An exposed protein surface of helices and strands poses a chemical problem: a binder must displace water from nonpolar side chains while giving partners to any polar groups it covers. Here the surface belonged to a Tctex-1 family protein from Parabasalia, and the binder was a 63-residue minibinder.

Target sequence: MSAPKFETDAVRSITDQSIQSTLNNQVYDHSAVNKWSSEILEMTLRTLCERFPAYKFVSQCLILQKAGGGLHVSSSCYWDSNSDGMVTVRWENESMHCIVSIYGLAVQ

Starting binder sequence: MIKLKINDVNKEFETLEEAMKFIMEYALDYARKNKDEGLKIYKGEIESDEPNYELSIEVIIPN

In silico complex, binder last:
Amino acid sequence: MSAPKFETDAVRSITDQSIQSTLNNQVYDHSAVNKWSSEILEMTLRTLCERFPAYKFVSQCLILQKAGGGLHVSSSCYWDSNSDGMVTVRWENESMHCIVSIYGLAVQ
Amino acid sequence: MIKLKINDVNKEFETLEEAMKFIMEYALDYARKNKDEGLKIYKGEIESDEPNYELSIEVIIPN
Repeated sequence: MSAPKFETDAVRSITDQSIQSTLNNQVYDHSAVNKWSSEILEMTLRTLCERFPAYKFVSQCLILQKAGGGLHVSSSCYWDSNSDGMVTVRWENESMHCIVSIYGLAVQ
Repeated sequence: MIKLKINDVNKEFETLEEAMKFIMEYALDYARKNKDEGLKIYKGEIESDEPNYELSIEVIIPN
């Protein structure tokens, strides 16, 4: 009879492992980005849905080529502060940035 | 200037941060209205006039 809690650290860890699994040792390649982003999202969401069945997850993956300029991204969305949660995971290597946002919506 | 095309929506934004926020809010609104639906995949195109980076994006909405 307890409300679910959004496990921020677990979501972040699962997401980071999915990014690493897909992008580690890769160099930005525009023709591959759609495949990479799909793999990251499918791997992450499958694991999250299995681990946290009380949640519906919405995720977004952005892969950007480093082009010499800096990147500054901050995000916040206002929502009901009950059991819902949000995580943004940032990753980078020498040639690209990857930003994955995860929203968890508690379903009852 | 960042241009987003996702489904039938075409929007322009001044910053990448604004575009990312819109995309997530769009997907979140869909998920709230369609709680019983299975996985949905949105693919969008983002163009930027900024010389600093090239953008590519894919959005997936699970059930």

All structures and binding outcomes were computed, and none was checked by experiment. Every substitution was made in the binder, on the current lead, meaning the best design up to that point.

## Variant 1

N52S+V59T seemed to leave predicted affinity intact. The substitutions shortened a polar loop residue and added a hydroxyl to strand 4. Neither the start nor the variant could be placed reliably on the target.

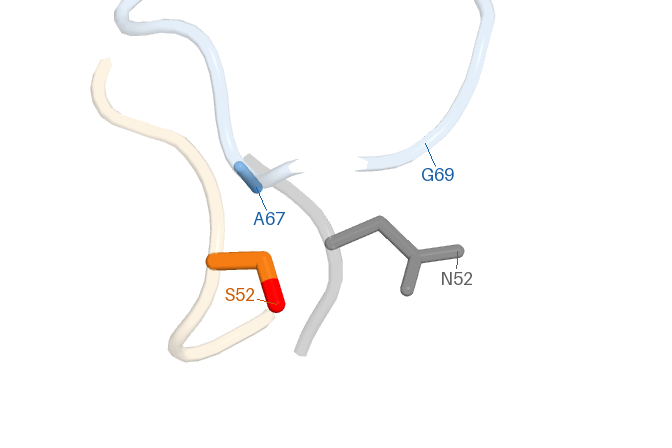
N52S near target A67 and G69, with the old side chain gray, the new one orange and target residues blue. Dashes in these pictures mark polar contacts in a single prediction; only those that persist from model to model count as bonds in the text.

## Variant 2

With I6F+M24K, predicted association seemed to hold. An aromatic ring in strand 1 and a positive charge in helix 1 left the binding mode unresolved.

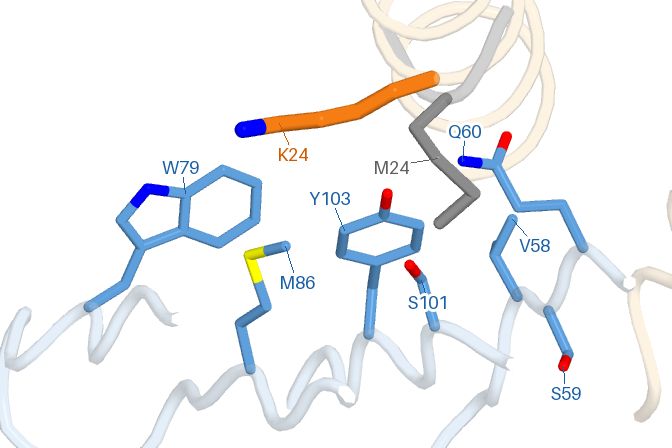
M24K near target V58, Q60, M86 and Y103.

## Variant 3

S56V was predicted to perform like the current lead. This strand 4 position traded a hydroxyl for a branched, nonpolar side chain, but no dependable contacts emerged.

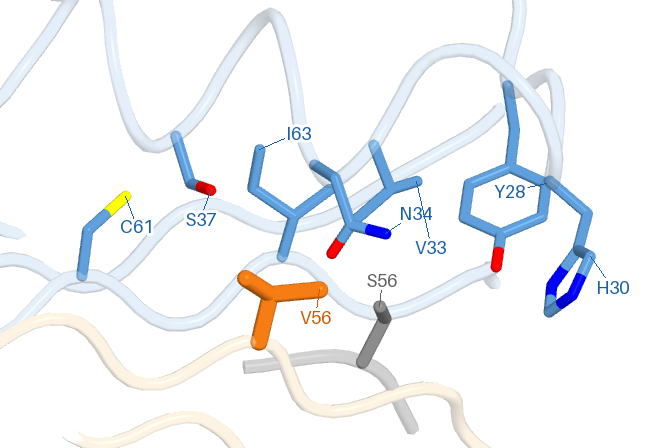
S56V near target V33, N34 and I63.

## Variant 4

Once M24K+E54D was introduced, the binder was expected to bind about as before. This model did offer contacts, with binder K24 against target Y103 and binder D54, in strand 4, against target Y28, but they brought no evident advantage.

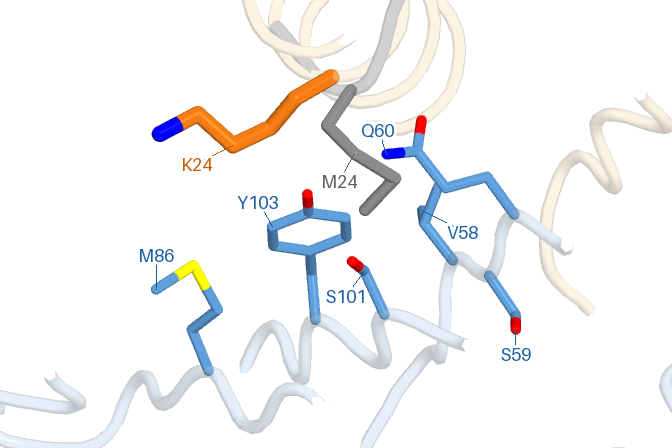
M24K near target Q60, M86 and Y103.

## Variant 5

I61M+N63Y seemed to leave computed affinity unchanged. A flexible side chain in strand 4 and an aromatic final residue left the placement uncertain, and the start remained the current lead.

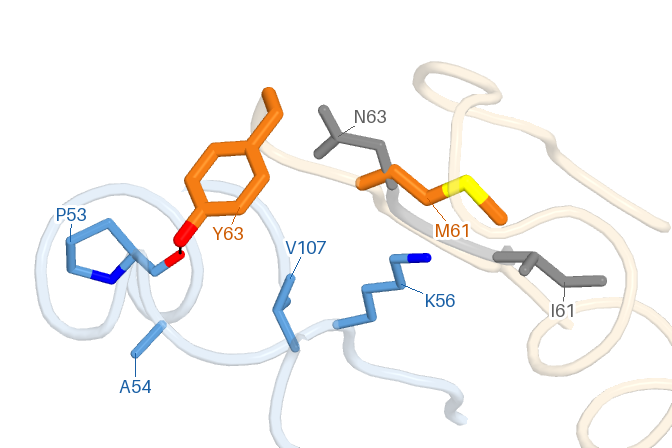
I61M+N63Y near target P53, K56 and V107, with the old binder overlaid on the new pose.

## Variant 6

With L39K+N52G, predicted association improved, and both substitutions were carried forward. The binder now had a defined placement, in which its K39, in strand 3, formed a salt bridge with target E42, while its loop residue G52 grazed target Q65 and A67. The charge pair, impossible for leucine, plausibly helped, although glycine's backbone freedom may also have mattered.

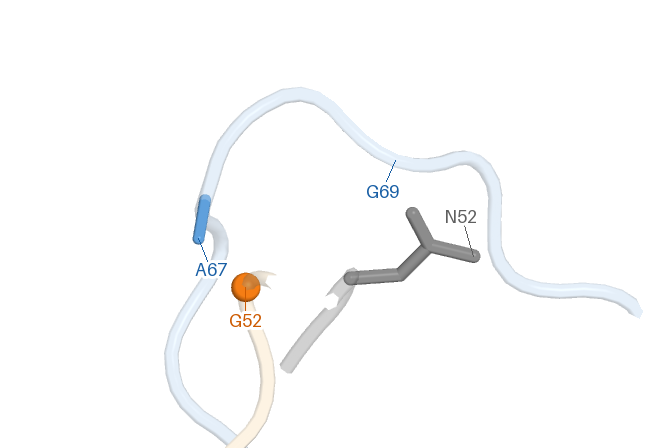
N52G near target A67 and G69.

## Variant 7

R32W+I61V underperformed the current lead in the prediction. Binder R32, in helix 1, had formed a salt bridge with target D80, hydrogen-bonded to target Y103 and touched target L105, while binder I61 had rested on target K56 and V58. The variant had no reliable placement, which could reflect the lost charge, the bulky indole or the shorter valine.

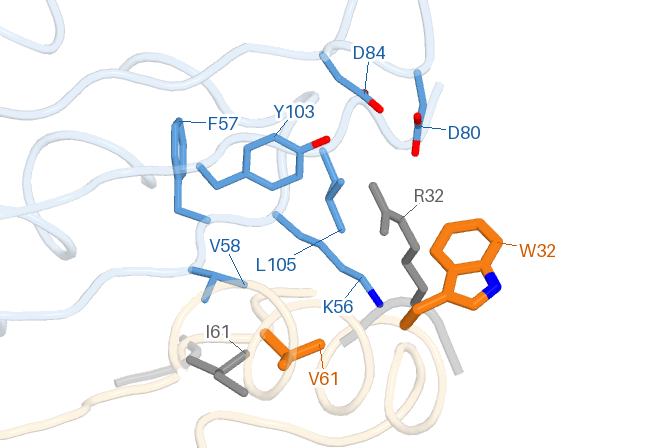
R32W+I61V near target K56, V58, D80 and Y103.

## Variant 8

Once L28I+K35P was introduced, the binder was predicted to bind more tightly, and it became the current lead. In helix 1, I28 kept leucine's contacts with target V58 and Y103 but not L105. The loop proline only brushed target K56, with which binder K35 had made a backbone hydrogen bond. Since both positions lost contacts, the benefit may have arisen elsewhere: binder M24 reached target M86, and binder R32 gained packing against target D80 and a salt bridge with target D84.

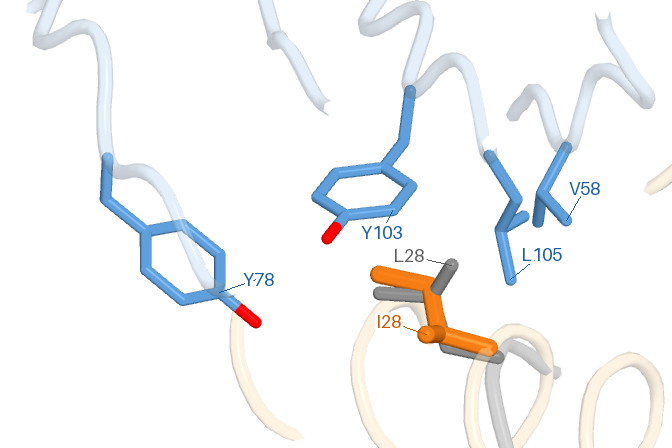
L28I near target V58, Y103 and L105.

## Variant 9

E58L+P62M seemed to enhance predicted affinity, and the pair was retained. Binder E58 had touched target L45 and paired its backbone with target S59; leucine instead lay against target S37, S38 and L41 and paired with target C61. Binder P62 had contacted target Y55 and K56; methionine met target L45 and C49 and paired with the backbone of target F57.

Strand 4 had thus shifted register. Nonpolar side chains probably suited the target helix, and replacing proline freed a backbone NH, but neither substitution was isolated. Binder N34, P35 and E37 also gained backbone hydrogen bonds with target K56, while helix 1 lost some packing.

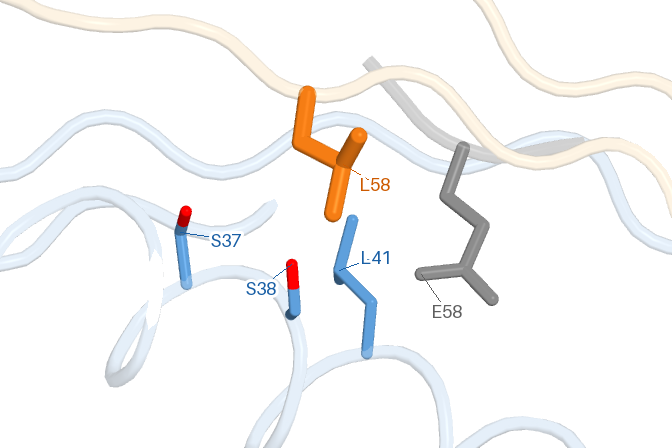
E58L near target S37, S38 and L41, with the old binder overlaid on the new pose.

## Variant 10

With S56E, modelled association improved, and glutamate was kept. Both residues hydrogen-bonded from strand 4 to target N34, while binder P35 lost its bond to target K56 and binder V59 its packing against target Q60. These contacts did not explain the gain.

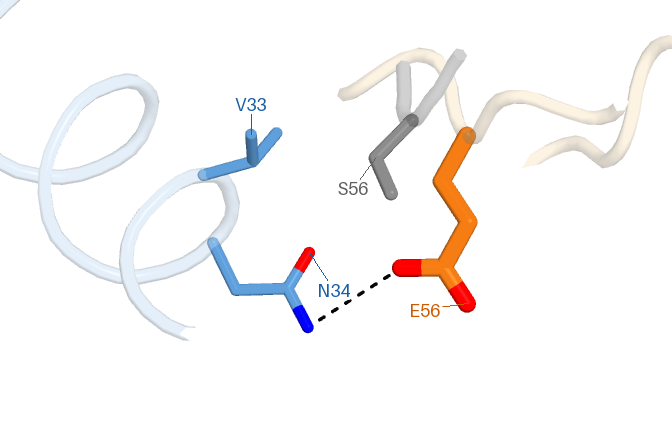
S56E near target V33 and N34.

## Variant 11

E56Y was predicted to underperform the current lead. Tyrosine kept the hydrogen bond to target N34, added packing against target V33 and N34, and paired its backbone with target I63. More contacts were no guarantee of improvement; glutamate's charge or easier solvation may have counted for more.

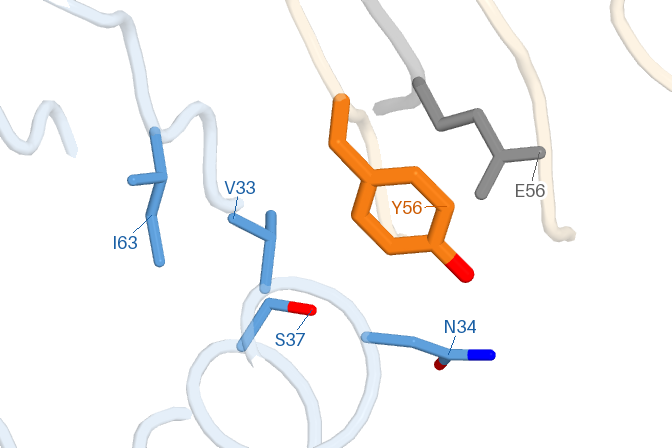
E56Y near target V33, N34 and I63.

## Variant 12

Once V59D+N63Q was introduced, the binder was expected to bind far more loosely. Binder position 59 had only marginal contacts before and after, while Q63 left target K56 for the fringe of target C49 and P53. Binder I57 lost target L62, and binder L58 lost target S37 and its backbone pairing with target C61. Aspartate, a poor strand former, may have unsettled strand 4.

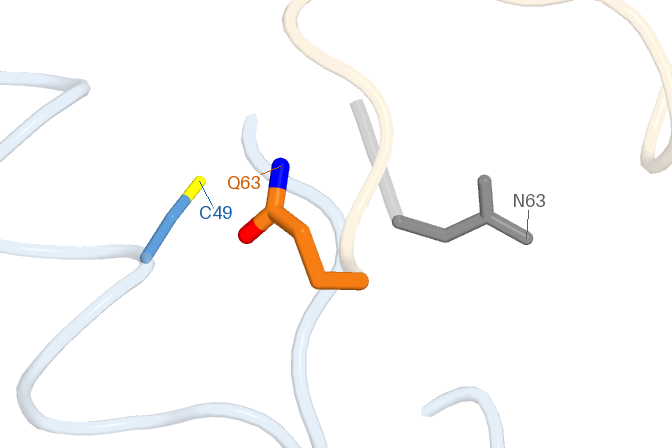
N63Q near target C49, with the old binder overlaid on the new pose.

## Variant 13

M20L+I61L seemed to diminish predicted affinity sharply. In helix 1, leucine contacted target Q60 and L62 but no longer reached target V73 and I99 as methionine had. Binder L61 kept target K56 but lost target V58. Both substitutions preserved hydrophobicity, suggesting that reach or branching mattered.

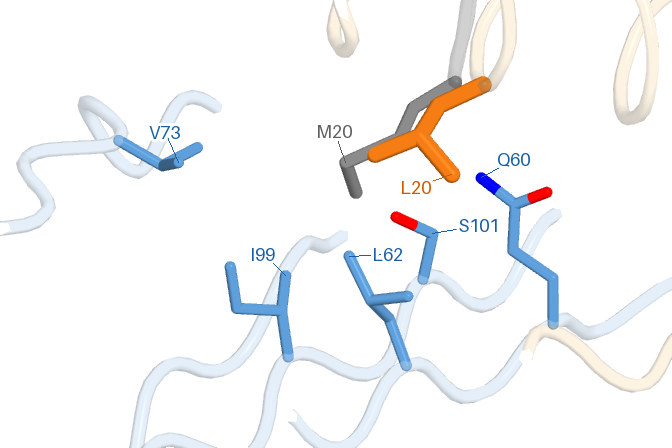
M20L near target Q60, L62, V73 and I99.

## Variant 14

With M20Y+M24Y, computed association deteriorated. Binder Y20 lost target V73 but gained hydrogen bonds to target S101. Binder M24 had spanned target V58, S59, Q60, M86, S101 and Y103, whereas tyrosine packed only against M86 and made a backbone hydrogen bond with target Q60. A rigid ring probably fitted this patch less well than flexible methionine.

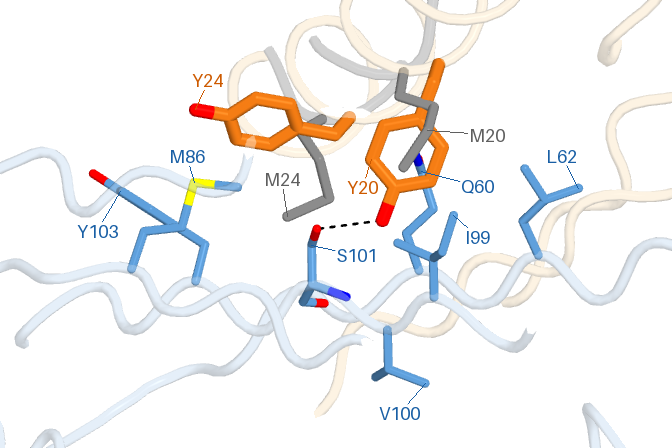
M20Y+M24Y near target Q60, M86, S101 and Y103.

## Variant 15

L16E+I61A fell far below the current lead in predicted binding. In helix 1, L16 had skirted target L62, L64, L71 and V73; glutamate lay against L71, bringing charge to a nonpolar patch. Binder A61 retained target V58 but lost target K56, and binder M20 and I57 lost target I99 and L62, respectively. Either the charge or the truncation could have been responsible.

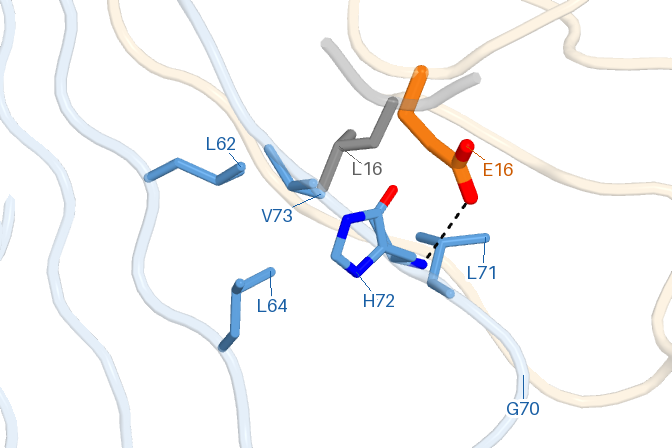
L16E near target L62, L64, L71 and V73.

## Variant 16

Once M20Y+K43H was introduced, the binder was predicted to bind about as before, and the pair was not retained. Tyrosine preserved methionine's contacts with target L62, V73 and I99 and added hydrogen bonds to target S101. In strand 3, histidine gave up lysine's faint contact with target N34. The apparent tolerance of Y20 pointed to M24Y as the likelier liability in variant 14.

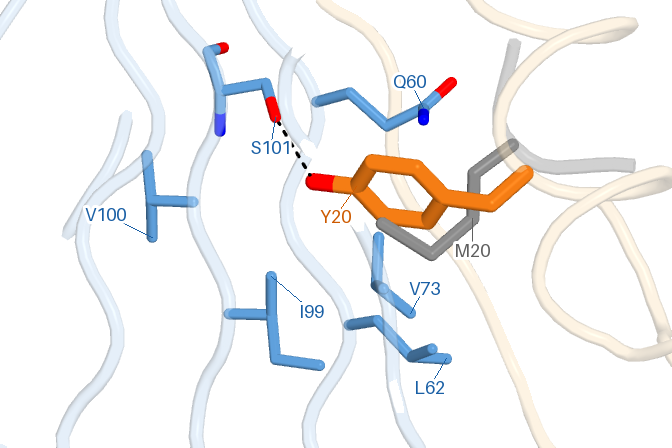
M20Y near target L62, V73, I99 and S101.

## Variant 17

L55A seemed to enhance predicted affinity and was carried forward. This strand 4 leucine had pressed against target L62 and L64, whereas alanine only skimmed them and target I63. Binder M20 gained packing against target Q60, so removing bulk may have let helix 1 settle more favorably.

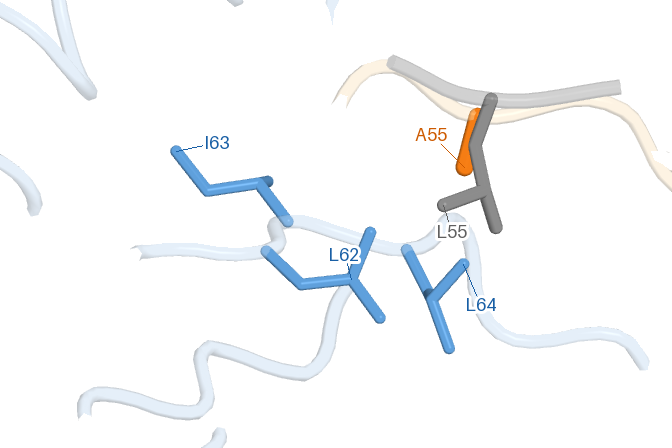
L55A near target L62, I63 and L64.

## Variant 18

With V59A+I60Q, predicted association deteriorated greatly. Binder I60 had covered target L41, E42 and L45 and paired its backbone with target S59. Glutamine lost that pairing and made only glancing contact with target L45 and F57, while binder A59 had no lasting contact. Polarity against the target helix, or the loss of β-branched residues, may have dislodged strand 4.

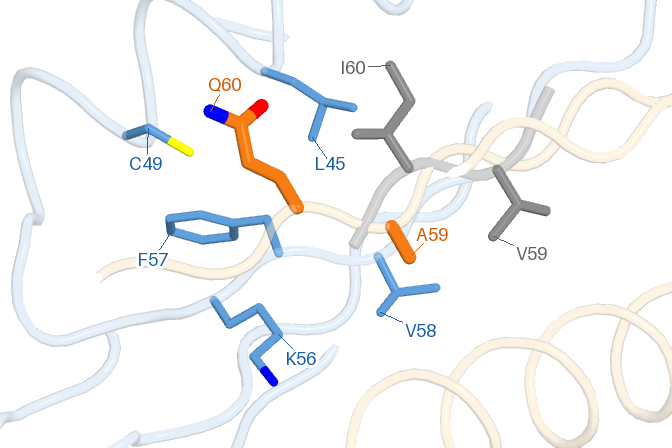
V59A+I60Q near target L45, F57 and V58, with the old binder overlaid on the new pose.

## Variant 19

L58E+I60Y was computed to underperform the current lead. Both strand 4 positions kept their packing partners and backbone pairing. Binder E58 added hydrogen bonds to target S37 and S38, and binder Y60 to target E42, while binder I57 lost target Q60. The new bonds may not have repaid the cost of stripping water from polar groups beside target L41 and L45.

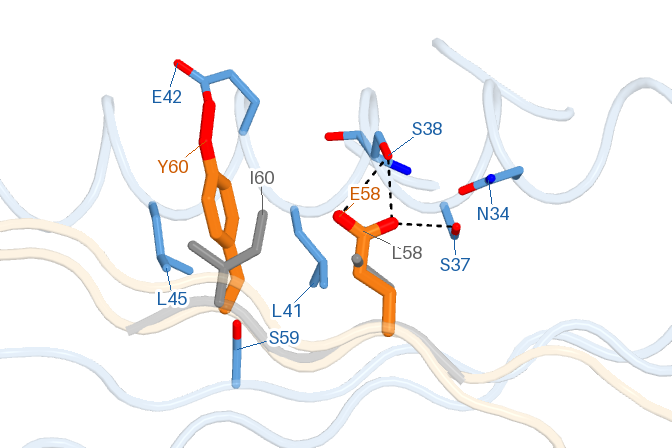
L58E+I60Y near target S37, S38, L41, E42 and L45.

## The resulting design

The best design was variant 17, which carried L28I+K35P+L39K+N52G+L55A+S56E+E58L+P62M and was predicted to bind far better than the start, with a confidently modelled interface.

Final binder sequence: MIKLKINDVNKEFETLEEAMKFIMEYAIDYARKNPDEGKKIYKGEIESDEPGYEAEILVIIMN

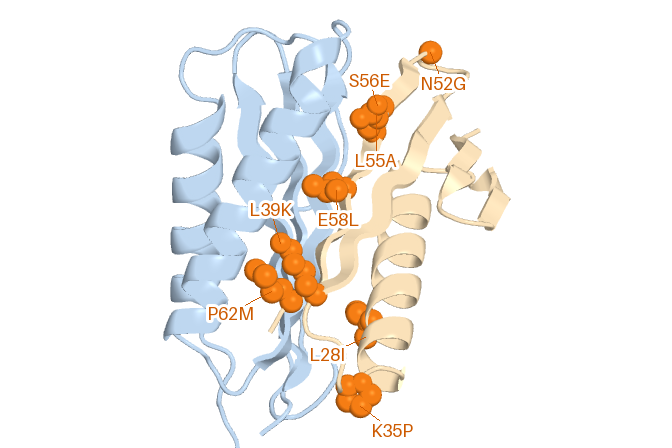
The final complex, with the target pale blue, the binder pale orange and side chains that differ from the start as orange spheres.

The predictions favored a binder strand that paired its backbone with target C61, S59 and F57 and presented nonpolar L58, I60 and M62 to the target helix bearing L41 and L45. On the target sheet, they favored a long side chain at binder position 20 (methionine, with tyrosine apparently tolerated), flexible methionine at 24, and isoleucine at 28, 57 and 61. Around this core, binder R32 and K39 supplied positive charges for target D84 and E42, and single substitutions supported small alanine at 55 and glutamate at 56.

The predictions disfavored tyrosine at binder position 56, along with variants that put polar groups at 16, 58 or 60, removed β-branched residues at 59 or 60, or replaced M24, R32 or I61. Apart from position 56, these cautions rested on paired substitutions. Overall, nonpolar fit and intact strand pairing appeared to count for more than added hydrogen bonds.